Antibody variants against a Paraburkholderia type VI secretion protein

The target is a type VI secretion protein from Paraburkholderia sp., or possibly one domain of it.

Target sequence: MAAVCLAGLGGCSMLFPSGDKVKWDELTLAASDEANNDSPVAVDVVFVTDKTLLARVAELPASKWFAVRGDLAATFPDSIRYQSWELVPGQRLVVPGEKLRGPRVAGVFVFADYSGPGANRVRVERFNGRLVVQLGDNAFSVSSVK

The site consists mostly of loops: D33 to P40, which carries several acidic residues, the hydrophobic pair V88 and P89, and Y114 to P117. Strand residues E86 and G90 and helix residue S63 also belong to it.

The binder is an antibody Fv, starting from: VH: EVQLQESGPSLVKPSQTLSLTCSVTGDSVTSADWSWIRKFPGNKLEYMGYIKYSGSTYYHPSLKSRISITRDTSKNQYYLQLNSVTTEDTATYYCARLHGAYWGQGTSVTVSS VL: DIVLTQSPATLSVTPGDSVSLSCRASQSVKIYLHWYQQKSHESPRLLIKYASFRRSGIPSRFSGSGSGTDFTLSINSVETEDFGMYFCQQDYSELITFGGGTKLEIK

Co-folded model of the target and the binder:
């Protein structure tokens, strides 16, 4: 089955797959000794394949994401998937990269369920190397290391 | 550095209300969750309840009918009220940040006629 | 409710001895188990959080292990300042509970 692109219209995803392959070697999640006022932190890595839905997810703070994630994934099962972990202060987890593979993505977000203010959302820029999520006391960061 | 200090009466008569204050410095009462814990004679510890940063409260079920934890953000304090006390409420009372890293010095309360 | 049973109730040792204190939960608390020390006339002091994570500033002779229902606090080469009460505590459930304590005393 092939789609034909017309000038001035949307993309040609059927002939020219859009999005990026997720090729991380591994994901490391590490929580500081006093993360989230010594409370556990839920962390979601969210894979979005649809650009329209990507814009919607990009506007959600973590508090809304964690409240609606089940409904969003059930409503858009081919466009959103996520994997979840819970880390306690001081904990370190390593996830093999093959467990993160899936369809090409329009974007990936990391959400962390901190009790404090802020969006607690980071958009992931690179899809190879080692992905590192560093959960600090009141905020987290995401980086890729080759 | 986070510091907590309990204050209140050391002697309360049965059937009265025990009222304690925790004064917090080095952190805001709206930036964390704050708890009350007591130690009975015989070294038994009981987690009485806590007030979350949002203002929501959680109480031990055995105390739920007579406990109240509140706060005053302008004074950076939070409070324990325990109604209808009996001699079984005689204990050392501690305020602490919820996950146990910071405790007050404790205040001894005796319930006696 | 989750009951934490500590054993032994009292442990008499000489400084320099190595000891293990036990905490058993009535149902799994995963790793949501914490250890406190309380010396006479002092407030409880958090030693080990989440079963095995030693709090910053706690001497390396203290270590914790276990998950699920069976937990151990180990003290390698007890020092004179280590005598006092030791409590385990769980916060796996909203109803936070403590164990009955182990008294570590000089022989």
């Amino acid at each position: 089955m092939a789609a034909v692109c017309l000038a001035g219209l949307g993309g040609c995803s059927m002939l020219f797959p859009s999005g990026d392959k997720v090729k991380w070697d591994e994901l490391t999640l590490a929580a500081s000794d006093e993360a989230n006022n010594d409370s556990p932190v839920a962390v979601d890595v969210v894979f979005v394949t649809d650009k329209t839905l990507l814009a919607r997810v990009a506007e959600l703070p973590a508090s809304k994401w964690f409240a609606v994630r089940g409904d969003l994934a059930a409503t858009f099962p081919d466009s959103i998937r996520y994997q979840s972990w819970e880390l306690v202060p001081g904990q370190r987890l390593v996830v093999p990269g093959e467990k993160l593979r899936g369809p090409r993505v329009a974007g990936v977000f990391v959400f962390a369920d901190y009790s404090g203010p802020g969006a607690n959302r980071v958009r992931v820029e690179r899809f190879n190397g080692r992905l590192v999520v560093q959960l600090g006391d009141n905020a987290f960061s995401v980086s890729s290391v080759k | 550095e986070v510091q907590l200090q309990e204050s209140g009466p050391s002697l309360v008569k049965p059937s009265q209300t025990l009222s304690l204050t925790c004064s917090v410095t080095g952190d805001s009462v709206t930036s964390a969750d704050w708890s009350w814990i007591r130690k009975f004679p015989g070294n038994k510890l009981e987690y009485m309840g806590y007030i979350k940063y949002s203002g929501s409260t959680y109480y031990h079920p055995s105390l739920k009918s007579r406990i109240s934890i509140t706060r005053d953000t302008s004074k950076n304090q939070y409070y324990l009220q325990l109604n209808s006390v009996t001699t079984e409420d005689t204990a050392t009372y501690y305020c602490a940040r919820l996950h146990g890293a910071y405790w007050g010095q404790g205040t001894s309360v005796t319930v006696s006629s | 409710d989750i009951v934490l049973t500590q054993s032994p109730a009292t442990l008499s040792v000489t400084p320099g001895d190595s000891v293990s204190l036990s905490c058993r939960a009535s149902q799994s608390v995963k790793i949501y188990l914490h250890w406190y020390q309380q010396k006479s006339h002092e407030s409880p002091r958090l030693l080990i959080k989440y079963a095995s994570f030693r709090r910053s500033g706690i001497p390396s002779r203290f270590s914790g292990s276990g998950s699920g229902t069976d937990f151990t606090l180990s003290i390698n080469s007890v020092e004179t300042e280590d005598f006092g009460m030791y409590f385990c505590q769980q916060d796996y459930s909203e109803l936070i509970t403590f164990g009955g304590g182990t008294k570590l005393e000089i022989k």

Numbering runs sequentially along each chain rather than following an antibody scheme, and binder residues are labelled heavy or light. All structures and outcomes here are computed predictions, with no experimental measurement behind them.

Round 1. Heavy S31->R + light K49->L + light Y50->W sharply decreases predicted affinity, leaving no reliable pose. In the starting design, the heavy S31 backbone hydrogen-bonds to target N37. Light K49, a framework residue, forms a salt bridge with target D38 and bonds to the target D33 backbone, which leucine's side chain cannot do. Light Y50 bonds to the target D38 backbone and rests against target P40, V88 and P89. Any of the swaps could be responsible, and the starting design is kept.

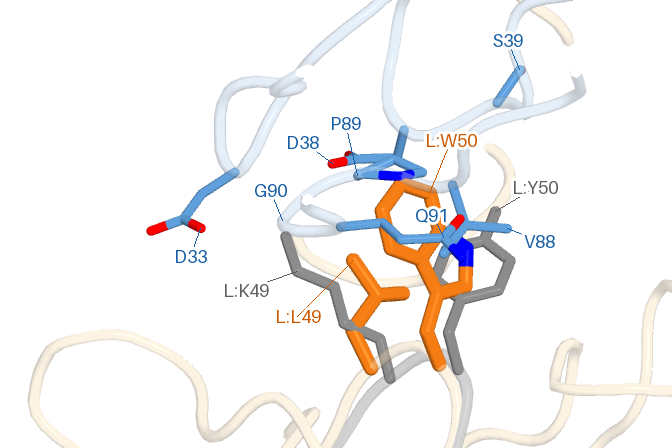
Light Y50->W and K49->L laid onto the earlier pose near target D33, D38, V88 and P89, with old side chains gray, new ones orange and target residues blue. Only one of the repeated predictions is pictured each time, with dashes for its possible hydrogen bonds; some don't hold up in repeat predictions, and the text doesn't count them.

Round 2. With heavy Y53->F + heavy R97->F + heavy Y102->F, the design is predicted to bind far more weakly and is set aside. Heavy Y53 hydrogen-bonds to the target S115 backbone, heavy R97 pairs with target D38, and heavy Y102 only grazes target E34. Phenylalanine offers neither hydroxyl nor charge, which may explain why no dependable pose emerges.

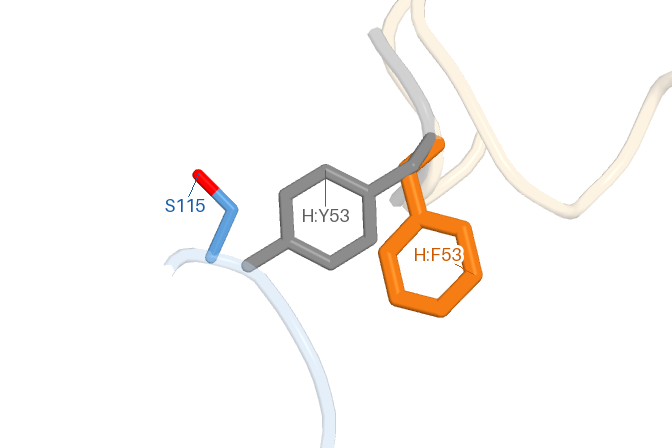
Heavy Y53->F laid onto the earlier pose beside target S115.

Round 3. Heavy S31->N + light F53->R improves the modelled interface and becomes the best design so far. Heavy N31 keeps the bond to target N37, which uses the antibody's backbone. In CDR-L2, light F53 lay against target G90 and Q91. Arginine still covers G90 while adding a salt bridge to target D33 and a hydrogen bond to the target P89 backbone. Its long, positive side chain is the likelier source of the gain.

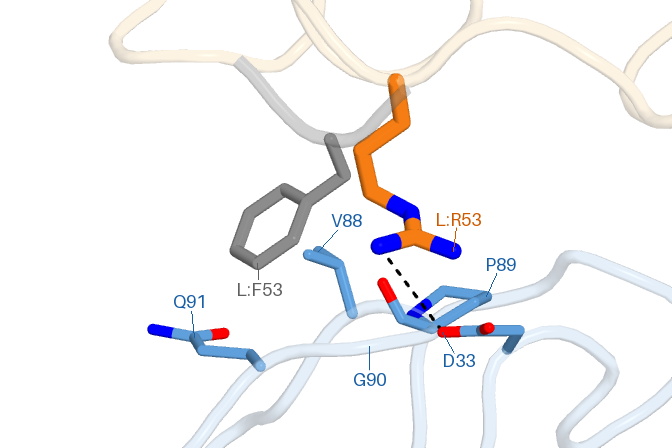
Light F53->R among target D33, P89, G90 and Q91.

Round 4. Heavy L98->D + light S56->L is computed to be highly unfavorable, and the pair is dropped. Heavy L98 in CDR-H3 only brushes target N37, and light S56 has no lasting target contact, so lost contacts do not explain why the pose becomes uncertain. A new negative charge near the acidic loop is one possible cause.

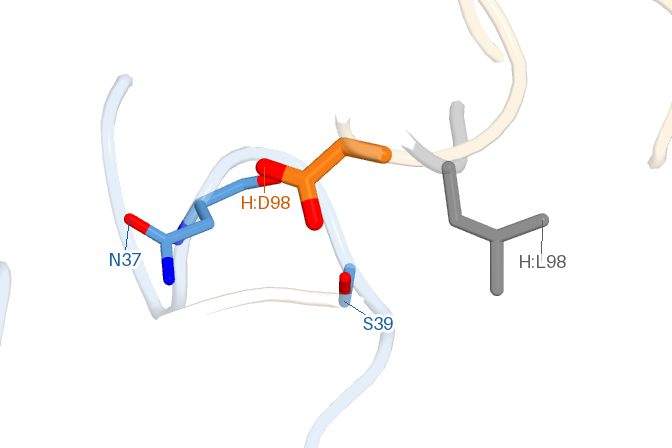
Heavy L98->D laid onto the earlier pose near target N37 and S39.

Round 5. Predicted affinity decreases with heavy Y58->F + light R53->F, so the round 3 design stays. Neither residue at heavy 58 engages the target steadily. Phenylalanine at light 53 leans on target V88 but gives up arginine's salt bridge and backbone bond, while light Y32 loses its own packing on V88. This reversal supports the idea that arginine drove the earlier gain.

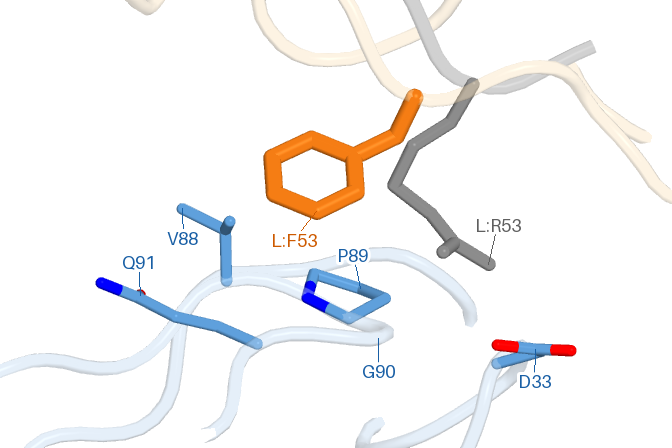
Light R53->F near target D33, V88, P89 and G90.

Round 6. Heavy Y53->Q + light R53->Y is predicted to bind worse and is not kept. Heavy Y53 sits against target S115 and G116, which glutamine scarcely reaches. Tyrosine at light 53 trades arginine's polar contacts for packing on target V88, G90 and Q91, and light Y32 again loses V88. Light K49 gains a salt bridge to target D33 and heavy Y102 a hydrogen bond to target E34, but these apparently fail to compensate.

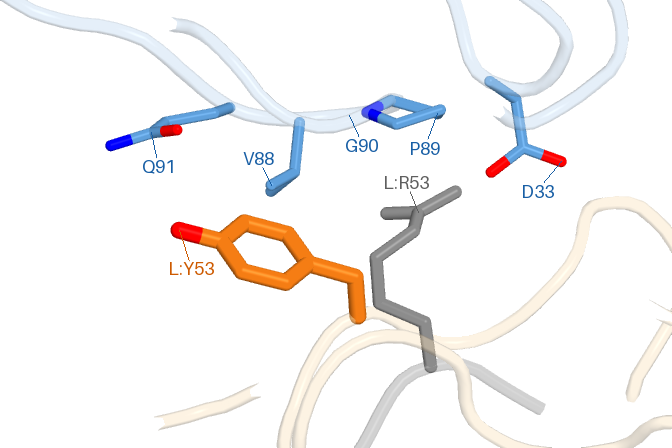
Light R53->Y near target D33, V88, G90 and Q91.

Round 7. Light L95->P + light I96->F increases predicted affinity, and both swaps carry forward. These CDR-L3 positions make no persistent target contact before or after, so the contacts offer no explanation. Proline may stiffen the loop, or phenylalanine may fit better between the heavy and light domains.

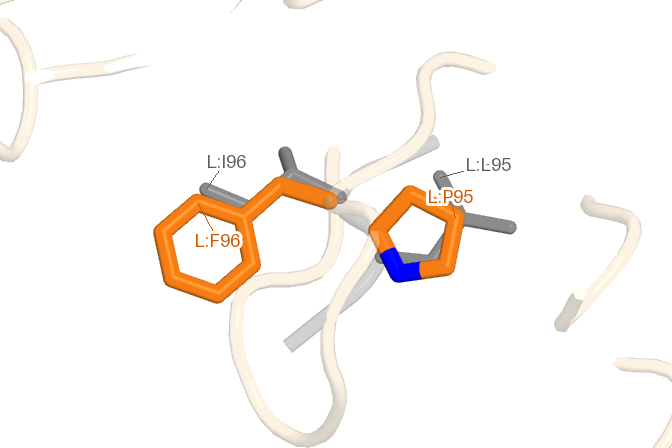
Light L95->P and I96->F, with no target residue close enough to be drawn.

Round 8. With light Y32->N + light Y50->P, the modelled interface deteriorates severely, and the pair is discarded. Both tyrosines lie against target P40 and V88, while light Y32 hydrogen-bonds to target E86 and light Y50 to the target D38 backbone. Asparagine and proline lack their broad rings and reach, a plausible reason that no convincing pose remains.

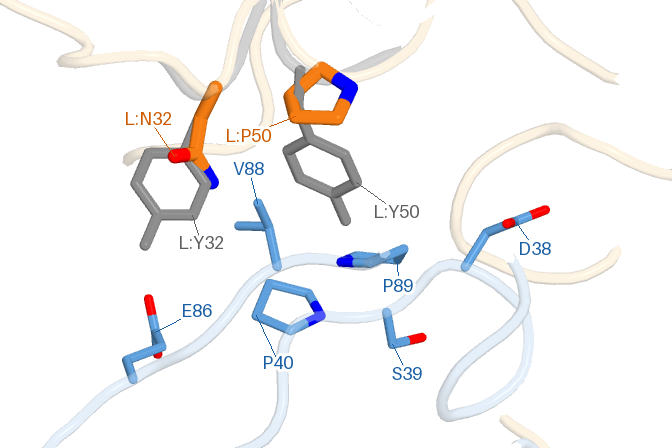
Light Y32->N and Y50->P laid onto the earlier pose near target D38, P40, E86 and V88.

Round 9. Heavy Y53->E + light Y32->N + light R53->S is predicted to bind much worse, leaving the round 7 design in place. The swaps remove the heavy ring on target S115 and G116, the light ring on target P40 and V88, and the arginine, which by now bonds to the backbone of target P89 and G90. The model cannot place the variant reliably, and with so much changed no single swap can be blamed.

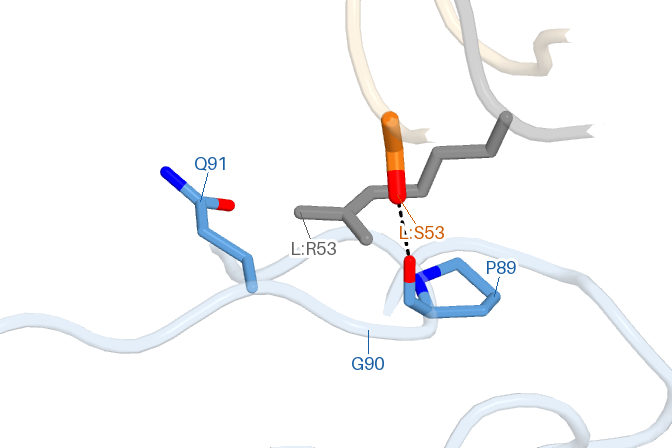
Light R53->S beside target P89, G90 and Q91.

Round 10. Predicted affinity falls steeply for heavy A32->Y + light Y50->F, which is not retained and has no trustworthy pose. Phenylalanine keeps the ring at light 50 but lacks the hydroxyl for bonding to the target D38 backbone. Heavy A32 lightly touches target N37 and S115, where a tyrosine may be too bulky. Either change could account for the result.

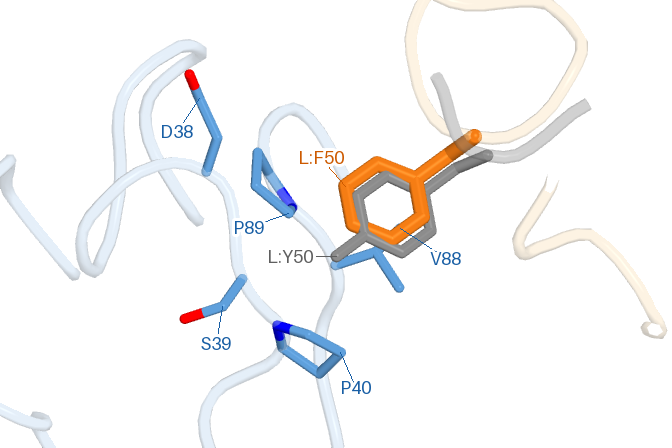
Light Y50->F near target D38, P40, V88 and P89.

Round 11. Light I31->V + light D91->S is computed to be favorable and becomes the best design so far. The shorter valine retains only a faint contact with target V88, while light Y50 gains packing against target D38. Light 91 has no steady target contact in either form. Removing its negative charge may suit this acidic site, though the contacts do not establish that.

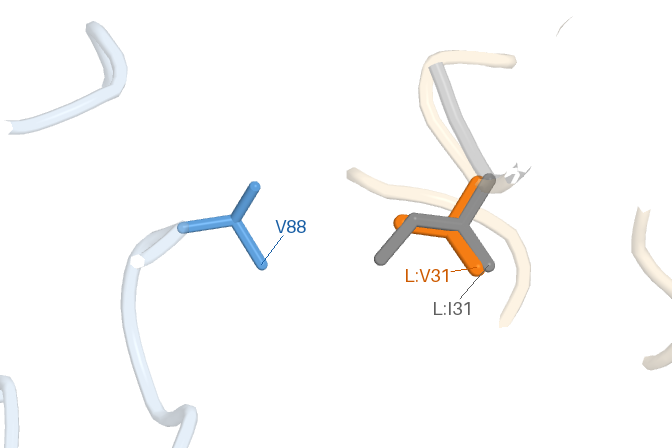
Light I31->V beside target V88.

Round 12. Heavy R97->T + light Y50->W is predicted to bind far more weakly, so the round 11 design stands. Heavy R97 packs against and hydrogen-bonds to target N37 and forms a salt bridge with target D38, whereas threonine is short and uncharged. Tryptophan at light 50 is bulkier than tyrosine and lacks its hydroxyl. As with the earlier variants at either position, no reliable pose is found.

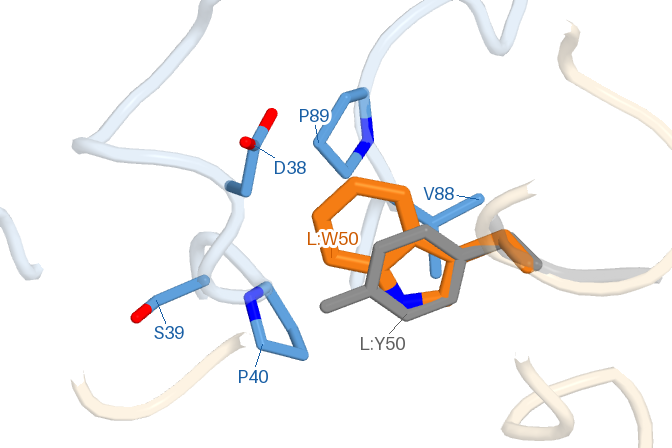
Light Y50->W laid onto the earlier pose near target D38, P40, V88 and P89.

Round 13. With heavy Y53->W + light V31->I + light S56->Q, the design is predicted to bind more tightly, and all three swaps carry forward. Tryptophan in CDR-H2 keeps the packing on target S115 and G116 and extends it to target S63 and P117. The restored isoleucine again sits against target V88, while light 56 just skims target E34 before and after. Broader packing probably explains the gain, though neither swap that adds it is isolated.

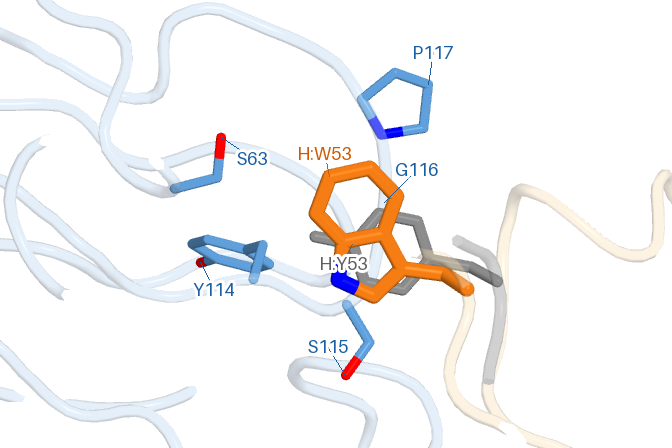
Heavy Y53->W against target S63, S115, G116 and P117.

Round 14. The modelled interface deteriorates with heavy H99->F + light K49->N, and neither is kept. Phenylalanine preserves histidine's packing on target D38 and S39 and adds target P40, but loses the hydrogen bond to S39. Asparagine hardly reaches target D38, giving up lysine's salt bridge and its bond to the target D33 backbone. Light R53 shifts its packing from target G90 to P89. Extra hydrophobic contact seems a poor exchange for polar bonds on this loop.

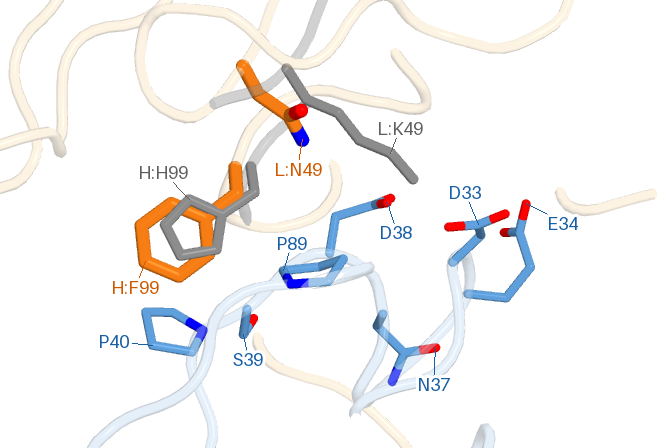
Heavy H99->F and light K49->N near target D33, D38, S39 and P40.

Round 15. Heavy L98->F + light Y32->L causes a large decrease in predicted affinity and is dropped, its pose unresolved. Leucine at light 32 is hydrophobic enough for target P40 and V88 but cannot make tyrosine's hydrogen bond to target E86. Heavy L98 has only marginal contact with target N37 and S39, and a larger ring might distort CDR-H3.

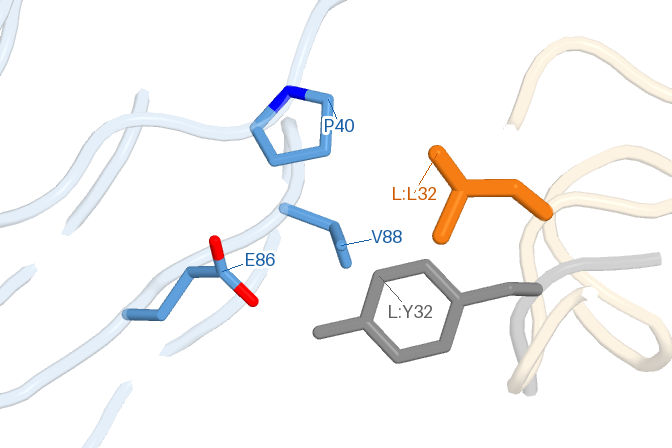
Light Y32->L near target P40, E86 and V88.

The best design overall comes from round 13 and is predicted to bind far better than the start, with a confidently modelled interface. It carries heavy S31->N + Y53->W and light F53->R + S56->Q + D91->S + L95->P + I96->F.

Final design: VH: EVQLQESGPSLVKPSQTLSLTCSVTGDSVTNADWSWIRKFPGNKLEYMGYIKWSGSTYYHPSLKSRISITRDTSKNQYYLQLNSVTTEDTATYYCARLHGAYWGQGTSVTVSS VL: DIVLTQSPATLSVTPGDSVSLSCRASQSVKIYLHWYQQKSHESPRLLIKYASRRRQGIPSRFSGSGSGTDFTLSINSVETEDFGMYFCQQSYSEPFTFGGGTKLEIK

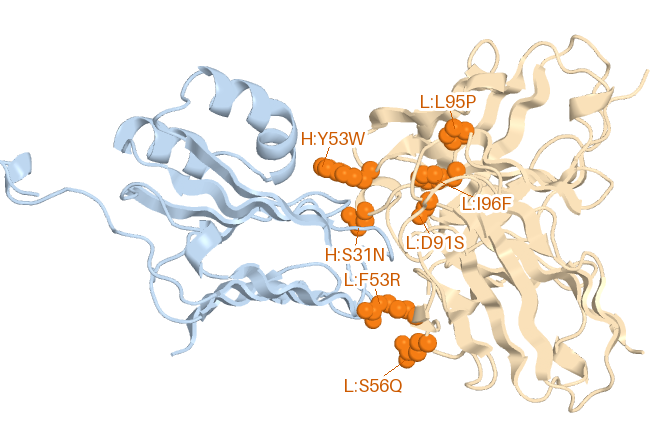
The whole final complex, with the target pale blue, the binder pale orange and side chains that differ from the start as orange spheres.

The predictions favor positive and hydrogen-bonding side chains along the target's acidic loop. Light K49 pairs with target D38, heavy H99 bonds to target S39, and heavy R97 and the heavy N31 backbone bond to target N37. Arginine is also preferred at light 53, where it finally engages target P89 and G90, although its early salt bridge to target D33 does not persist.

Over target P40 and V88, the predictions favor tyrosines at light 32 and 50, which combine a packing ring with a hydrogen-bonding hydroxyl, alongside a branched hydrophobic residue at light 31. Target S63 and S115 to P117 appear to suit a broad tryptophan at heavy 53, with heavy D33 bonding to target S115. The CDR-L3 swaps are worth keeping despite their lack of direct contact.

The predictions argue against replacing either light tyrosine, removing the positive charge at heavy 97, light 49 or light 53, trading heavy H99 for a nonpolar ring, or altering heavy L98. Because swaps always came in groups, these are patterns across variants rather than verdicts on single residues.